Target, a bacterial DUF1285 domain-containing protein: MVYTPPPELAGLSLAQIAEQIEARKLPPVEQWTPEQTGESHMQIQEDGTWLHEGSPISRPAMVRAFAGLLRREDGGGHWLVTPFQKLSIEVEDACFIATDVSETEGNLAFRINTDELVVAGPDNPIRAAGDAEKPRLYVHVRRGCEARLNRSTYEQLAQIALENGEDWSVTSGGERFSLLPA

Starting design, a 68-residue minibinder: MKPYDNLTPKEVAELINKRAEEIVSKKKGLSEEEKKKALEDAKYGLLMIVWQGSSQKLFDKVWDYFTQ

The site on the target had a largely hydrophobic surface (M42, I57, M62, F66, L87), with W32 and F84 presented on loops and polar residues such as Q31, E53 and R59 nearby. The binder met it mainly through helices 2 and 3. All structures and effects on binding here are computed, presumably reasonable estimates, and none was measured. Each mutant was built on and compared with the best design so far, called the reference.

## Q52I

Binder Q52, in helix 2, hydrogen-bonded to target Q85. With Q52I, predicted binding deteriorated versus the reference. Isoleucine lay against target L87, but that contact probably did not repay the lost hydrogen bond.

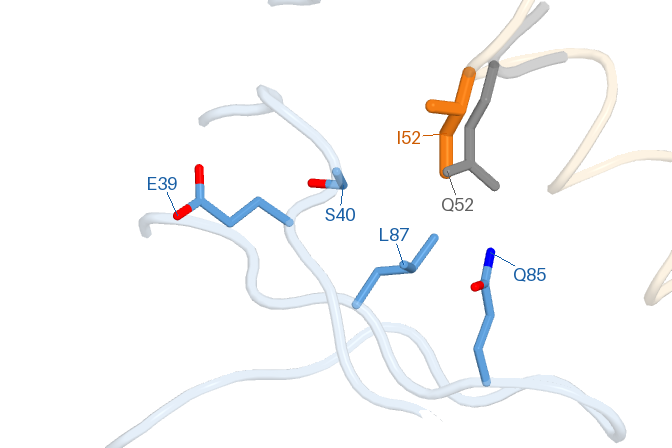
Q52I beside target S40, Q85 and L87, with the old side chain gray, the new one orange and target residues blue. These views use one predicted model apiece and draw its polar contacts as dashes; some don't hold up in repeat predictions, and the text doesn't count them.

## I23T

Binder I23, in helix 1, rested on target F84. I23T was evaluated for its effect on binding, and the prediction was unfavorable. Threonine still reached F84, but a smaller, more polar side chain presumably covered the ring less well.

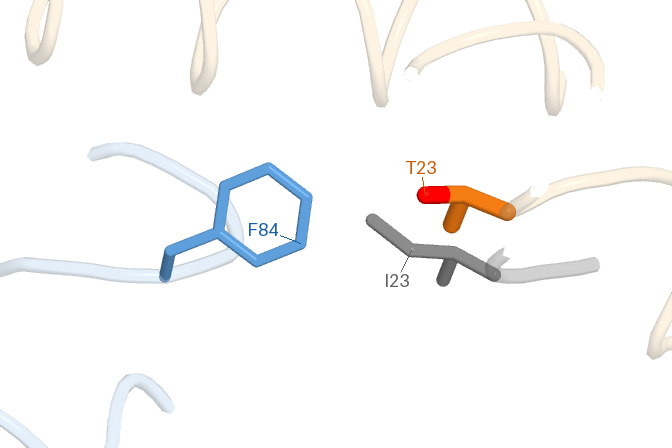
I23T beside target F84.

## W51L

Binder W51, in helix 2, sat among target M42, H52, I57, M62 and F66. With W51L, the complex was expected to be far less stable. No reliable binding arrangement emerged. Leucine may have been too small to span the surface that an aromatic side chain covered.

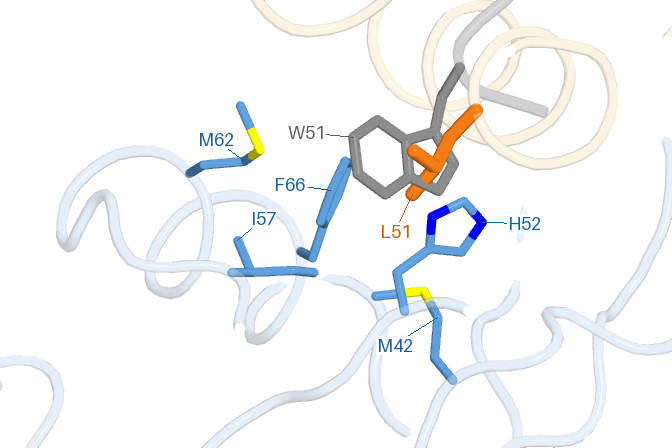
W51L with target M42, H52, I57, M62 and F66.

## K2D

Binder K2, in the N-terminal loop, formed a salt bridge with target E53. The K2D mutant's predicted affinity decreased sharply, and its position on the target was uncertain. Aspartate reversed the charge, plausibly turning attraction into repulsion.

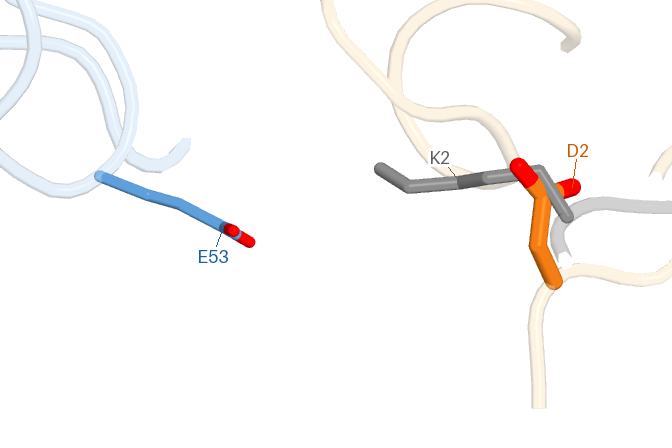
K2D beside target E53.

## K2N

The same binder lysine, partner of target E53, was replaced by neutral asparagine. Predicted binding deteriorated greatly versus the reference. Again the binder could not be placed reliably, suggesting that losing the long, positive side chain was costly even without added repulsion.

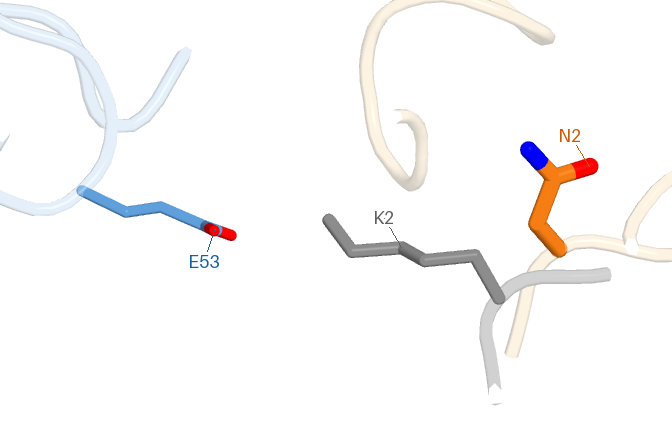
K2N beside target E53, with the mutant laid onto the reference's pose.

## M48Y+D64Q

Binder M48, in helix 2, touched target F66, T82 and L87, while binder D64, in helix 3, formed a salt bridge with target R59. For M48Y+D64Q, the computed effect on binding was strongly unfavorable. There was no dependable structure to inspect. A rigid tyrosine may have fitted poorly, the lost charge may have mattered, or both.

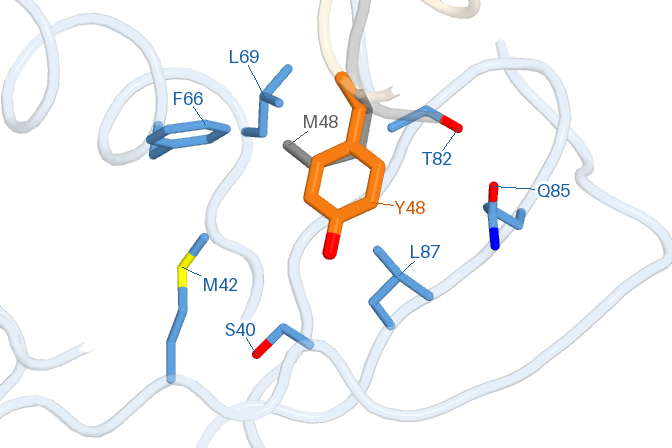
M48Y among target M42, F66, L69, T82 and L87.

## W51F+Q56K

Binder W51 occupied the patch around target M42 and F66, and binder Q56, in helix 3, hydrogen-bonded to the side chain and backbone of target S58. With W51F+Q56K, the complex was expected to be far more stable, and this mutant succeeded the starting design as the reference.

Phenylalanine kept target M42, H52, I57 and F66, though not M62 in this structure, and lysine hydrogen-bonded to the backbone of target P56. Binder M48 gained target M42, while binder Q52 moved its hydrogen bond from target Q85 to the backbone of target S40. The smaller ring may have let helix 2 settle more snugly, but neither replacement was tried alone.

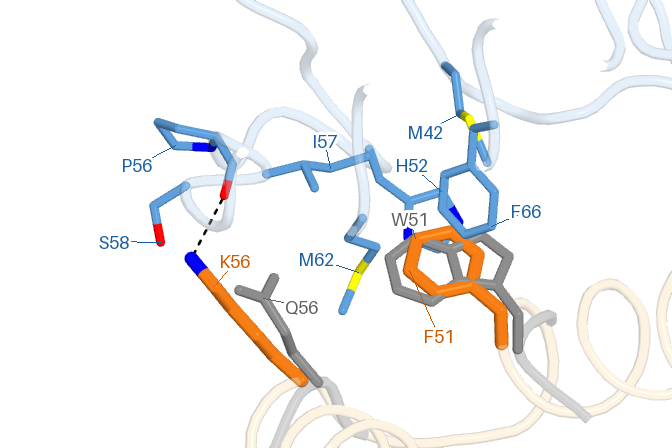
W51F+Q56K with target M42, H52, P56, I57, S58 and F66.

## F59R

Binder F59, in helix 3, leaned on target M62. The F59R mutant's predicted affinity decreased steeply. Arginine left M62 to touch and hydrogen-bond with target H52, probably a poor exchange for hydrophobic contact between a ring and methionine.

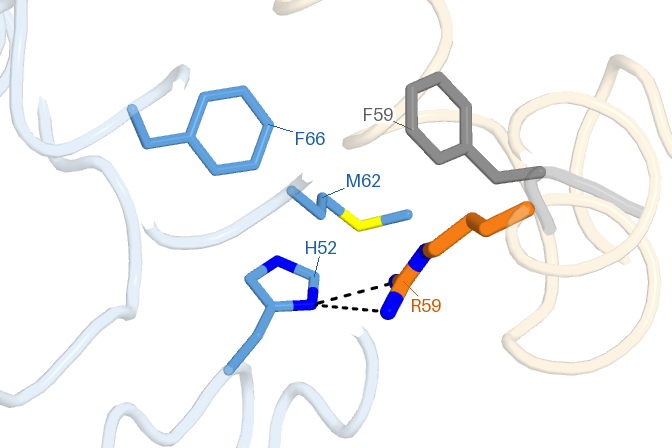
F59R with target H52, M62 and F66.

## A42S+D60E

Binder A42, in helix 2, only grazed target F84, and binder D60, in helix 3, lay against target R59 in a salt bridge. With A42S+D60E, predicted binding held roughly steady, and the reference was kept. Serine made fuller contact with F84, while glutamate touched R59 without the salt bridge. Both effects may have been small, or they may have cancelled.

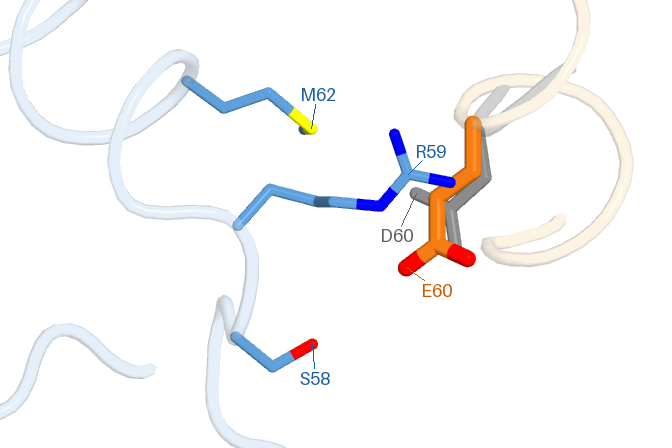
D60E with target S58, R59 and M62.

## G45L+W63V

Binder G45, in helix 2, brushed target T82, P83 and F84, and binder W63, in helix 3, covered target A61, M62 and A65. The binding prediction for G45L+W63V was strongly unfavorable, with no trustworthy placement of the binder. Leucine may have crowded the target loop, and valine may have left the target helix uncovered, but the two effects could not be separated.

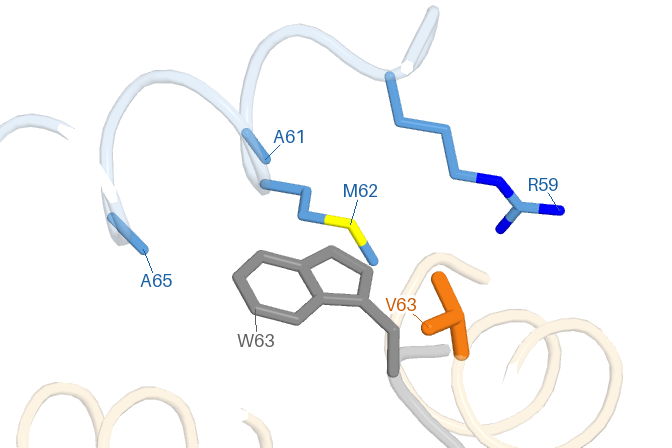
W63V with target R59, A61, M62 and A65.

## F51L+F59W

Binder F51 contacted target M42, H52, I57 and F66, and binder F59 contacted target M62. With F51L+F59W, the complex was expected to be much less stable. The binder sat differently, with leucine making no consistent contact and tryptophan only skimming target M42, H52 and L87. Extra bulk at 59 apparently could not stand in for the ring at 51.

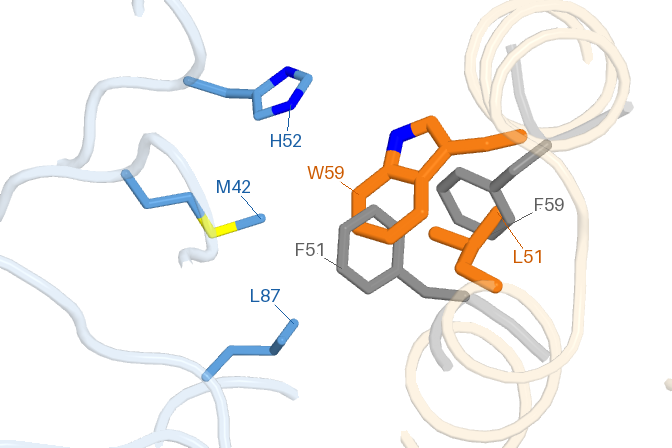
F51L+F59W with target M42, H52 and L87, the old binder laid onto the new pose.

## F66L

The binder's own F66, in helix 3, had no consistent contact with the target. The F66L mutant's predicted affinity increased, and it became the reference. Leucine had no regular target partner either, so the contacts did not explain the gain. An effect on the packing of the binder's own helices was one possibility.

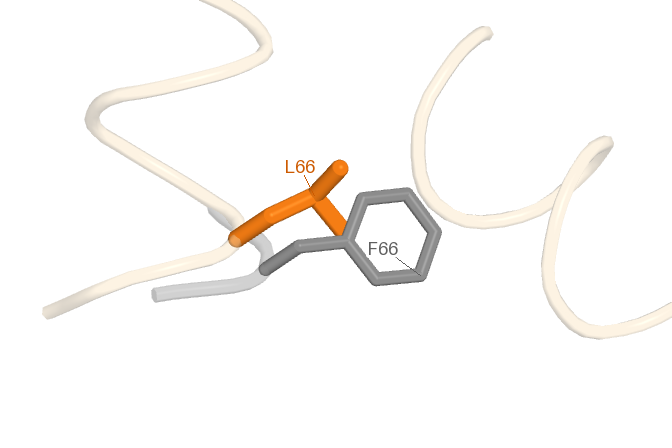
Binder F66L, with no target residue close enough to draw.

## D41S+Q52I

In helix 2, binder D41 touched and hydrogen-bonded to target W32, and binder Q52 hydrogen-bonded to target H52 and the backbone of target S40. With D41S+Q52I, predicted binding fell far below that of the reference. Serine touched target P27 and isoleucine target S40 and L87, neither with a hydrogen bond, and binder K37 lost its bond to target Q31. These polar losses probably added up, in keeping with the earlier result for Q52I alone.

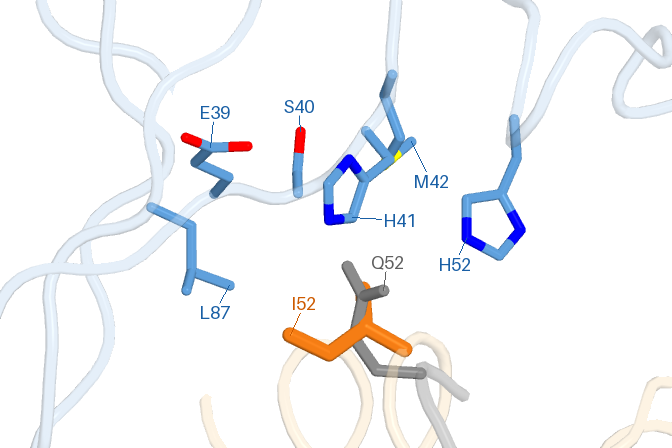
Q52I with target S40, M42, H52 and L87.

## D41S+M48L

Binder D41 was bonded to target W32, and binder M48 lay among target M42, F66, T82 and L87. The computed effect of D41S+M48L on binding was strongly unfavorable. The binder shifted, and leucine traded target M42 and T82 for L69 and L80. Serine again touched target P27, and the hydrogen bonds to target W32 and Q31 again disappeared. That repetition hinted at a role for D41S, although it was never tried alone.

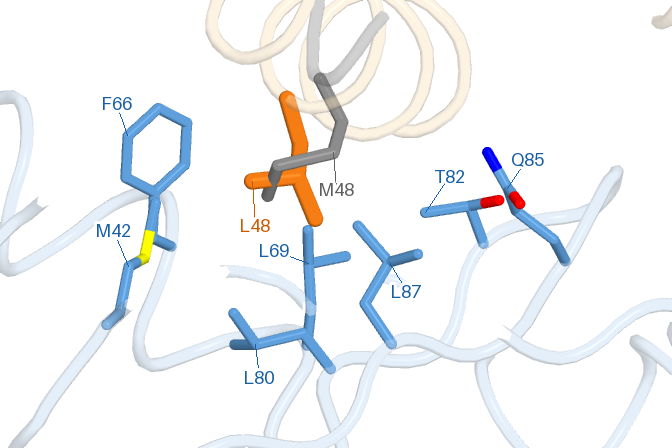
M48L among target M42, F66, L69, L80, T82 and L87.

## K37R+F59Y

Binder K37, in helix 2, hydrogen-bonded to target Q31, and binder F59 rested on target M62. With K37R+F59Y, the complex was expected to be far less stable. Arginine bonded instead to the backbone of target K25, and tyrosine touched target H52 as well as M62. The links from binder K2 to target E53 and from binder D41 to target W32 broke, suggesting a disturbance across the interface.

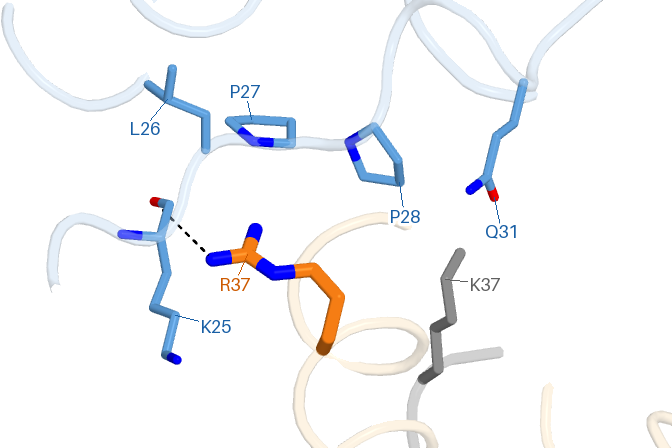
K37R with target K25, P27, P28 and Q31.

## F59Y

Here binder F59, next to target M62, became tyrosine on its own. The mutant's predicted affinity decreased sharply, so K37R was not needed for a large loss. Tyrosine again touched target H52 and M62, and the polar links to target E53, Q31 and W32 were all lost. The added hydroxyl may have nudged the binder out of register.

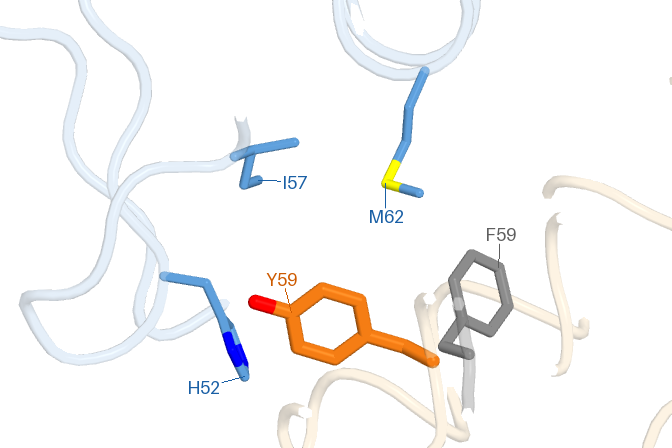
F59Y with target H52, I57 and M62.

## Final design

The best design overall carried W51F+Q56K+F66L and was predicted to bind far better than the start, with a confidently modelled interface.

Its sequence: MKPYDNLTPKEVAELINKRAEEIVSKKKGLSEEEKKKALEDAKYGLLMIVFQGSSKKLFDKVWDYLTQ

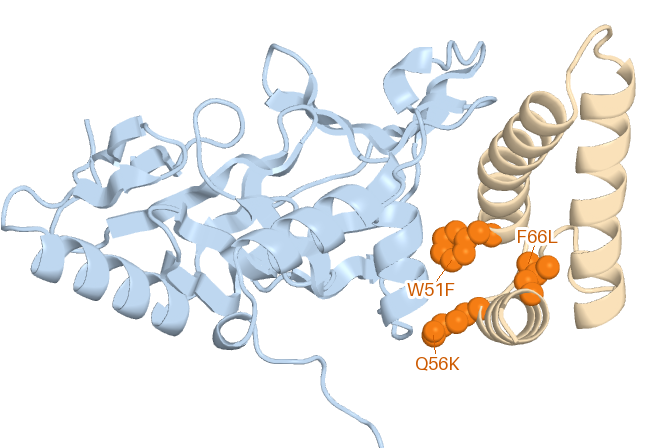
The whole final complex, target pale blue and binder pale orange, with side chains that differ from the start as orange spheres.

## What the target wanted

The predictions favored a hydrophobic center built on binder positions 48, 51 and 59. Position 51 called for an aromatic ring, with phenylalanine doing best in the company of K56 and leucine doing badly. Position 59 favored phenylalanine against target M62, whereas arginine, tyrosine and tryptophan (the last in a pair) all reached target H52 and fared much worse. Isoleucine was preferred to threonine at binder position 23, against target F84. Binder M48, G45 and W63 looked worth keeping, though each was replaced only in a pair.

Around that center, the predictions favored specific polar partners: binder K2 for target E53, binder Q52 for target S40 and H52, and, less directly, binder D41 and K37 for target W32 and Q31. Binder positions 42 and 60 tolerated a pair of conservative replacements, and leucine was favored at binder position 66, away from direct contact. The changes to avoid were removing the ring at 51, making 59 larger or more polar, removing the positive charge at 2, and trading the hydrogen bonds at 52 for hydrophobic contact.